Substitutions in a minibinder for a DUF4440 domain-containing protein

The target is a DUF4440 domain-containing protein from Pseudoduganella rivuli.

Target sequence: MPMAAIQTLDFTCGGSAPYHRAMNTVEELLACEAARARALVERDYGTLAALLADDLLHVHSTGQVHCKDAYLAYVRGPLAFLSVERHGLKVTMLGKAALMTGAMSNVMQPPGPVAPVTVQSHVVQLWTASSTGWRLAVFQATRLPPMAQ

Starting binder sequence: SDDDDDYYWDAVIPVEDEDGKEYTVALWANADELEDDDKIIIKGFLIDKNGIGEELEPSDVPVKYINENEIEVEVEILGKKYKVTMEKKKYQ

A model of the two together, with the target as the first chain:
């Protein structure tokens, strides 16, 4: 017998994913980040757009800043995300917002005859609550040293 | 999206830093970033021999049309200027 099943009787009879979401906000936010990562890899632009706030601020490790529309144009381009991995994610609740920090390791495929590229960064994210769920409002990546000098 | 949005230009070039360390640079430009003012936004990655990379800051540079499939741009990478011919590709 699964341990969780002892308390899921009401859940299985009338419960659903929204009930779990209401009970554990940190797990919900981690699931949102996993969905964001998967959407990048799968080019699921509909899911990606739904996870982004309308007033998104995306700060690339180069310092370039994108609004939501510019960021979506960027991910529609020929640069592919082959994998997006997160490590050491920590979520801190700040009222109706959540601060998420942790490492990110991306494998990316630029266009042309080049091998896949590994990009490593530390990322700070702000998630905000909306009527349709959590939305990523701020994303800022800082490149992890070293790229050998 | 229309036919205007289903292609891009790319190029891959070798570059060196001031100490002679070698890198590969992948450059690309999307069709929708070609404006009426004869400039285009060039994006890129700088990639070391181990496959560790970083994005380059986008460059807004003059573009020269060579033919229907090729453009020429000049970009600065690691303090050096490169004249690069980029080839038109379709999105997958």
């Amino acid at each position: 017998m699964p341990m969780a099943a002892i308390q899921t009787l009401d859940f299985t009879c009338g419960g659903s994913a929204p009930y779990h979401r209401a009970m554990n906000t940190v797990e919900e936010l981690l699931a949102c980040e996993a969905a964001r990562a998967r959407a990048l890899v799968e080019r699921d632009y509909g899911t990606l757009a739904a996870l982004l706030a309308d007033d998104l601020l995306h700060v690339h490790s180069t310092g370039q800043v994108h609004c939501k529309d510019a960021y979506l144009a960027y991910v529609r381009g020929p640069l592919a995300f082959l994998s997006v991995e997160r490590h050491g994610l920590k979520v801190t609740m700040l009222g109706k917002a959540a601060l998420m920090t942790g490492a990110m390791s991306n494998v990316m495929q630029p266009p042309g005859p080049v091998a896949p590229v590994t990009v490593q960064s530390h990322v700070v994210q702000l998630w905000t609550a909306s009527s349709t769920g959590w939305r990523l409002a701020v994303f800022q990546a800082t490149r992890l040293p070293p790229m050998a000098q | 999206s229309d036919d205007d949005d289903d292609y891009y230009w790319d190029a891959v070039i070798p570059v060196e830093d001031e100490d002679g360390k070698e890198y590969t640079v992948a450059l690309w430009a999307n069709a929708d970033e070609l404006e009426d003012d004869d400039k285009i936004i060039i994006k890129g990655f700088l990639i070391d021999k181990n496959g560790i990379g970083e994005e380059l800051e986008p460059s807004d540079v003059p573009v020269k049309y060579i033919n229907e499939n090729e453009i020429e741009v000049e970009v600065e990478i690691l303090g050096k200027k490169y004249k690069v011919t980029m080839e038109k590709k379709k999105y997958q």

All structures and binding effects described here are predicted by computation, and none is measured in a laboratory.

Step 1. We begin with Y8E+N30R+E55V+Y91L in the binder: predicted binding worsens greatly. Y8 and Y91 rest on the target's P78 and its loop neighbours, whereas E8 only grazes that loop and L91 makes no lasting contact. V55 reaches the target's T62 but cannot keep E55's hydrogen bond to Y74. With several contacts fading together, no single cause stands out. The starting design remains the parent sequence.

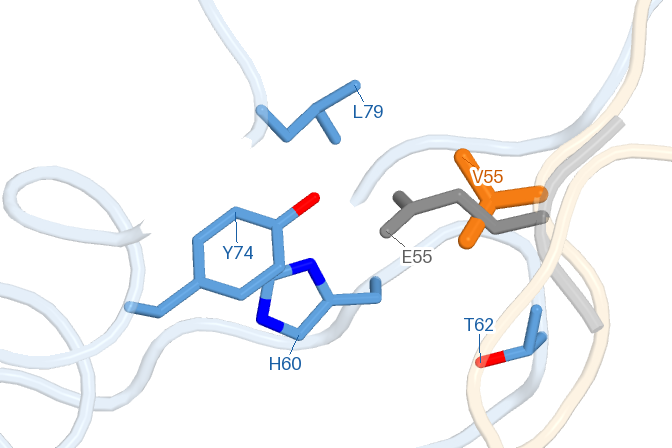
E55V near the target's H60, T62, Y74 and L79, with the old side chain gray, the new one orange and target residues blue. The close-ups each come from a single predicted structure, whose polar contacts are dashed; the discussion ignores those that don't recur across predictions.

Step 2. Here is the call for D48N+E54R+E55M+L56P: predicted binding is sharply down, with no reliable bound arrangement. E54R replaces a salt bridge to the target's R143 with a like charge, M55 lacks the carboxylate that bonds to Y74, and proline removes a backbone hydrogen-bond donor from the binder's fourth strand. Any of these could contribute.

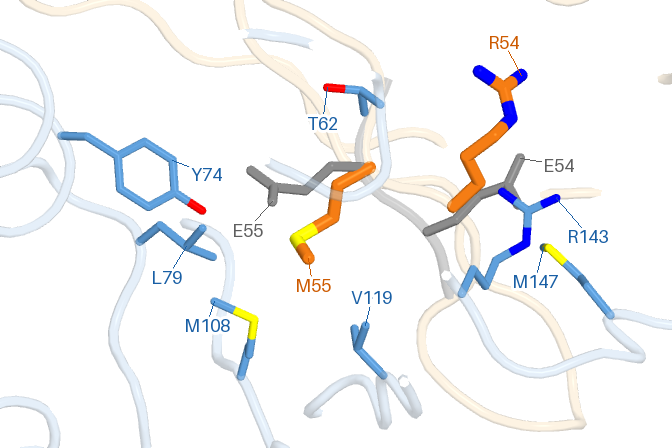
E55M and E54R, overlaid on the parent's pose, near the target's T62, Y74 and R143.

Step 3. With K21Q+Y23T+G53F+E54K installed, the design is expected to be a far inferior binder, and its placement is uncertain. The set again puts a positive charge opposite the target's R143, shrinks the side chain lying on M147, and adds a ring where the binder's G53 bonds to the backbone of T118.

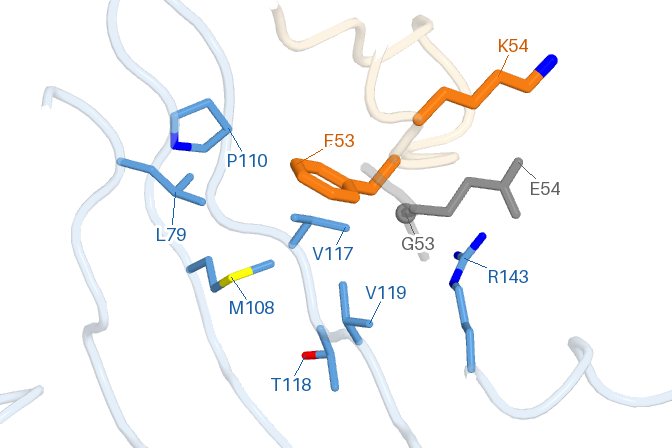
G53F and E54K with the target's V117, T118, V119 and R143.

Step 4. For L46E alone, modelled binding worsens greatly. L46, on the binder's third strand, lies against the target's M147, while E46 finds no stable partner. The binder shifts and loses distant contacts with the target's P110, P111 and G112. A charge probably suits this nonpolar spot poorly.

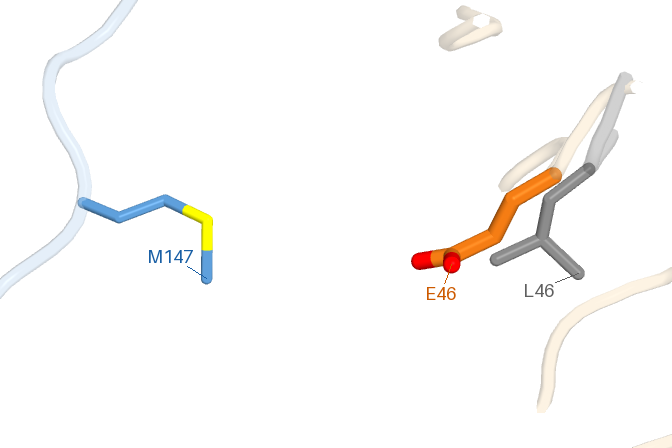
L46E beside the target's M147.

Step 5. The call for F45A is that predicted binding is about flat. F45 covers a hydrophobic patch formed by the target's L79, M108, P110, V117 and V119, whereas alanine merely brushes P110. The binder's E55 picks up L79, but the contacts do not explain why losing the ring costs so little. The parent sequence keeps F45.

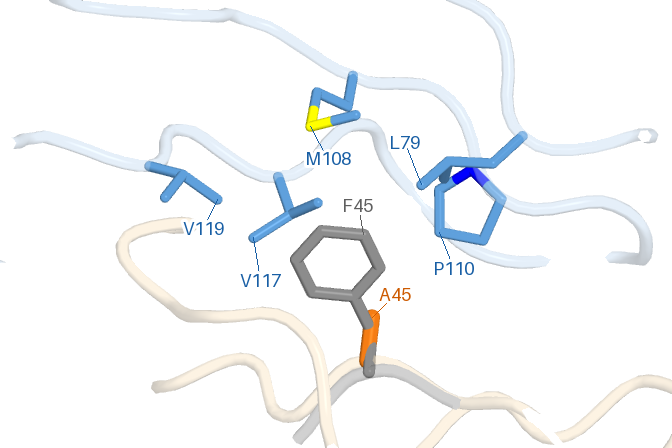
F45A over the target's L79, M108, P110, V117 and V119.

Step 6. With G53Q installed, the design is predicted to be an inferior binder. Glutamine still hydrogen-bonds to the backbone of the target's T118 and adds packing on V117, but contacts with L79, P110 and G112 are lost elsewhere. A long side chain on this closely paired strand may nudge the binder out of position.

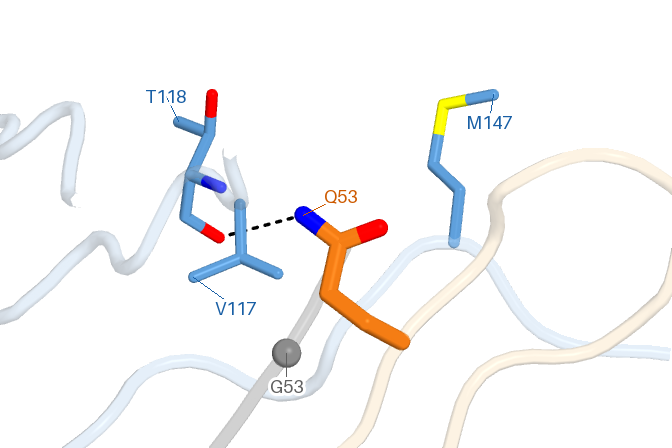
G53Q near the target's V117, T118 and M147.

Step 7. Under V12L+Y23V+W28Y+G51Y, computed binding worsens greatly, and no convincing complex forms. In the parent sequence, V12 meets the target's G112 and P113, W28 spans P78, L79 and P111, Y23 touches M147, and G51 pairs with T118. All these sites change at once, so their effects cannot be separated.

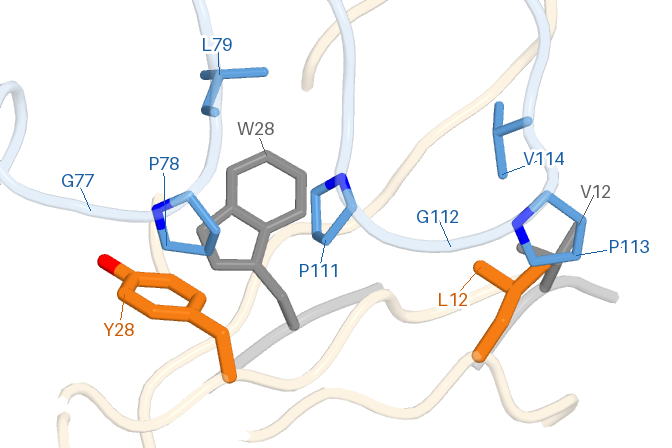
V12L and W28Y with the target's P78, L79, P111, G112 and P113.

Step 8. Here is the call for G53F: predicted binding is far down, with no dependable placement. This substitution alone is therefore enough to account for step 3. Glutamine costs something and phenylalanine costs more, suggesting little room where the binder's backbone meets the target's T118.

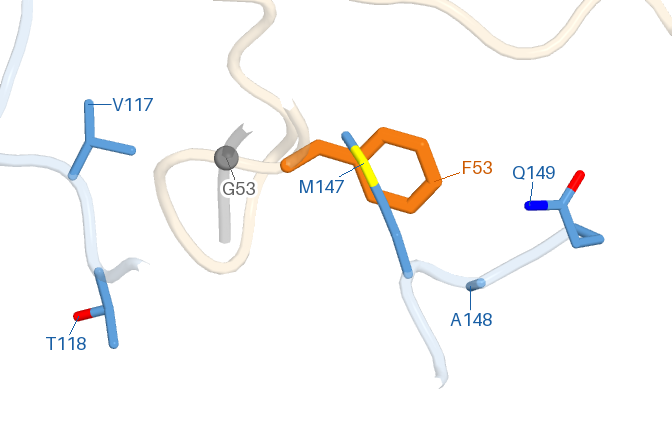
G53F, overlaid on the parent's pose, near the target's V117, T118 and M147.

Step 9. With Y8F+T24V+A26L+G51D installed, we expect a much inferior binder, again without a trustworthy bound structure. The binder's small A26 sits against the target's P110, so leucine may crowd that loop. Position 8 also loses its hydroxyl and position 51 gains a charge, leaving the cause open. The starting design is still the parent sequence.

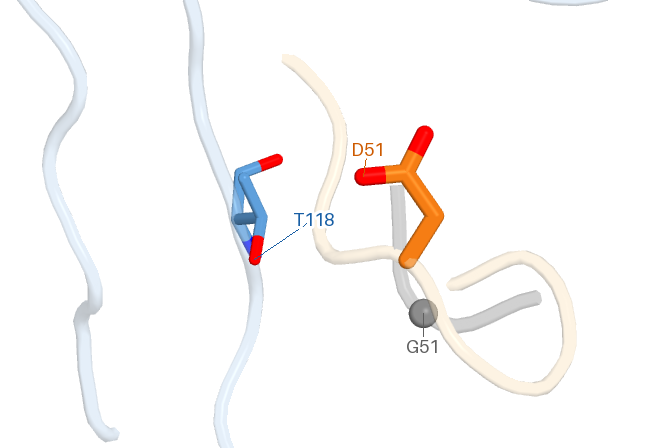
G51D, overlaid on the parent's pose, beside the target's T118.

Step 10. For E57F, modelled binding improves greatly. E57, on the binder's fourth strand, only skims the target's T62, while F57 packs against H60, Q64 and Y74. The binder's K43 now reaches Y74, and E55 trades its packing there for a hydrogen bond to H60. The ring probably covers surface that glutamate leaves exposed. This variant becomes the parent sequence.

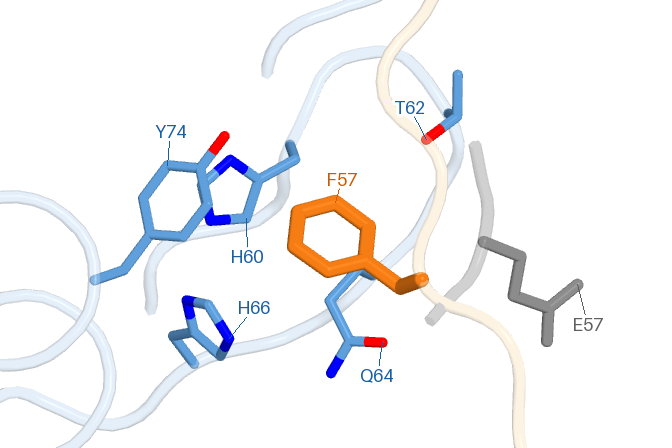
E57F among the target's H60, T62, Q64, H66 and Y74.

Step 11. The call for K43Y+G51N+P58F+Y91L is that predicted binding is up. Y43 keeps lysine's contact with the target's Y74 and adds packing and a hydrogen bond with H66. N51 preserves the backbone bond to T118, L91 still lies on G77 and P78, and position 58 has no persistent contact before or after. The binder's E55 switches to the target's S61, and F57 settles on T62 and Q64. Y43 is a plausible source of the gain, but it is not tested alone. The whole set enters the parent sequence.

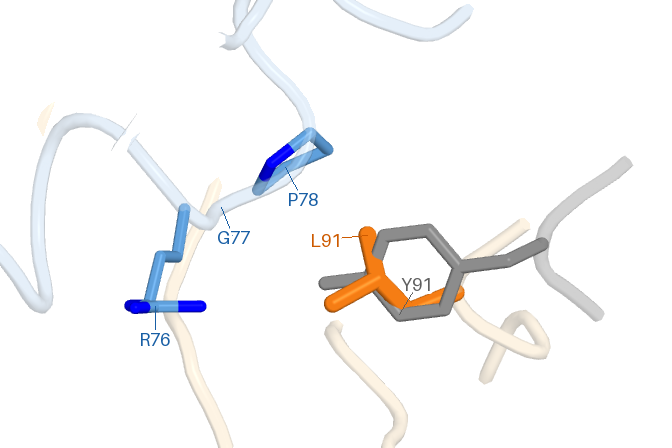
Y91L beside the target's R76, G77 and P78.

Step 12. With Y8F+D10N+N30Y+F57W installed, the design is predicted to be a roughly equivalent binder. F8 and N10 maintain contact with the target's P111, W57 adds G63, and Y30 turns a glancing approach into hydrogen bonds to the backbone of A73, Y74 and G77. Lost contacts with the target's M147 and S61 may offset these additions. The set is not retained.

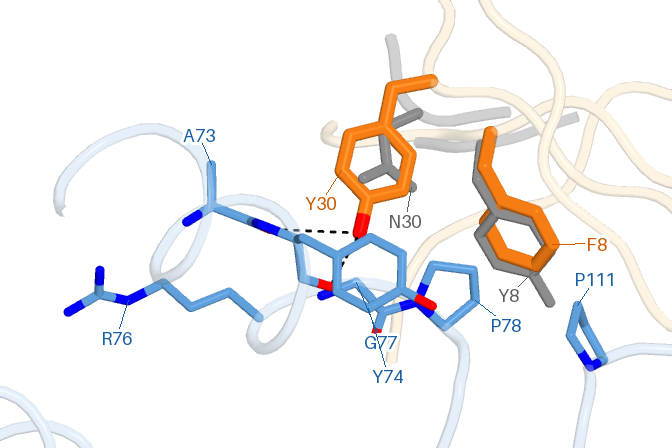
N30Y and Y8F with the target's A73, Y74, G77, P78 and P111.

Step 13. For N51D, computed binding holds about level. The bond to the target's T118 survives, as it uses only backbone atoms, although the binder's Y23 and D48 let go of M147. This tolerance hints that aspartate at 51 is not the main problem in step 9, though the background differs. N51 stays.

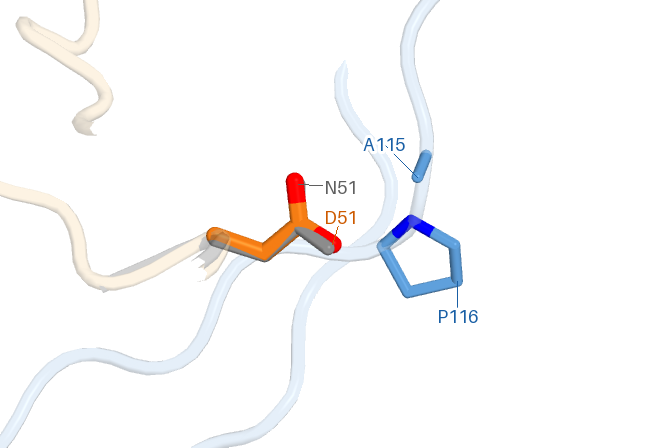
N51D near the target's A115 and P116.

Step 14. Here is the call for Y8H+G53A+F57W+L91F: predicted binding is essentially flat. H8 and F91 keep their predecessors' contacts around the target's P78, and W57 extends to H60 and H66. A53 retains the backbone bond to T118 and touches V117, suggesting that a methyl group fits where larger groups do not. The binder's D10 loses its bond to the target's G112, and A26 leaves V114. The parent sequence is unchanged.

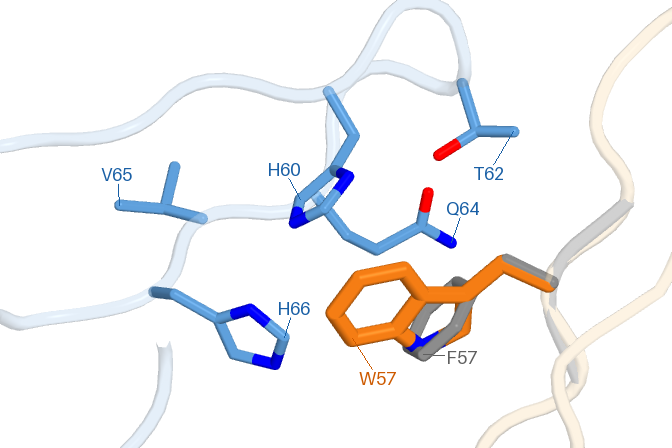
F57W among the target's H60, T62, Q64, V65 and H66.

Step 15. With I47T+I52M+E54M+L56P installed, the design is expected to be a far inferior binder. T47 still meets the target's V117, but M52 keeps only T118, giving up P146 and M147, and M54 cannot form the salt bridge to R143. Proline may also distort the binder's strand next to F57, which leaves the target's T62. The set is dropped, with the cause unresolved.

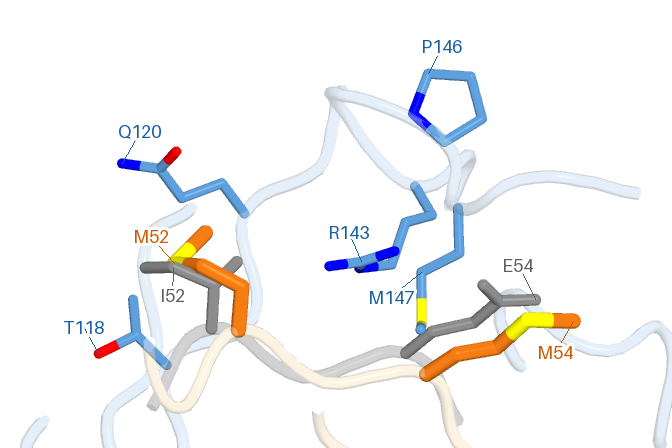
I52M and E54M with the target's T118, R143, P146 and M147.

The best design overall comes from step 11 and carries K43Y+G51N+E57F+P58F+Y91L. Its interface is modelled with confidence, and its predicted binding is far better than the starting design's.

Final binder sequence: SDDDDDYYWDAVIPVEDEDGKEYTVALWANADELEDDDKIIIYGFLIDKNNIGEELFFSDVPVKYINENEIEVEVEILGKKYKVTMEKKKLQ

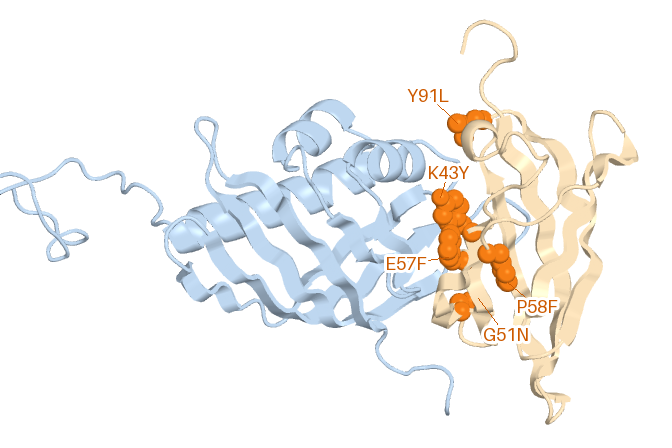
The final complex, with the target pale blue, the binder pale orange and side chains that differ from the start as orange spheres.

For this target, the predictions favor an aromatic ring at binder position 57, against the target's T62 and Q64; phenylalanine there gives the clearest gain. They also support, less directly, tyrosine at 43 facing the target's H66 and Y74. Binder positions 51 and 53 pair with the backbone of the target's T118: 51 accepts glycine, asparagine or aspartate, while 53 appears to need glycine or alanine.

The favored designs place rings at binder positions 8 and 28, and a nonpolar or aromatic residue at 91, against the target's proline-bearing loops around P78 and P111. They keep the binder's I52 near the target's M147 and its E54 opposite R143, although neither is tested alone. F45 makes broad contact yet seems dispensable in the starting design. The predictions argue against bulk at 53 and against replacing L46 with glutamate and, more tentatively because these changes come only in combinations, against losing the acid at 54 or placing proline at 56.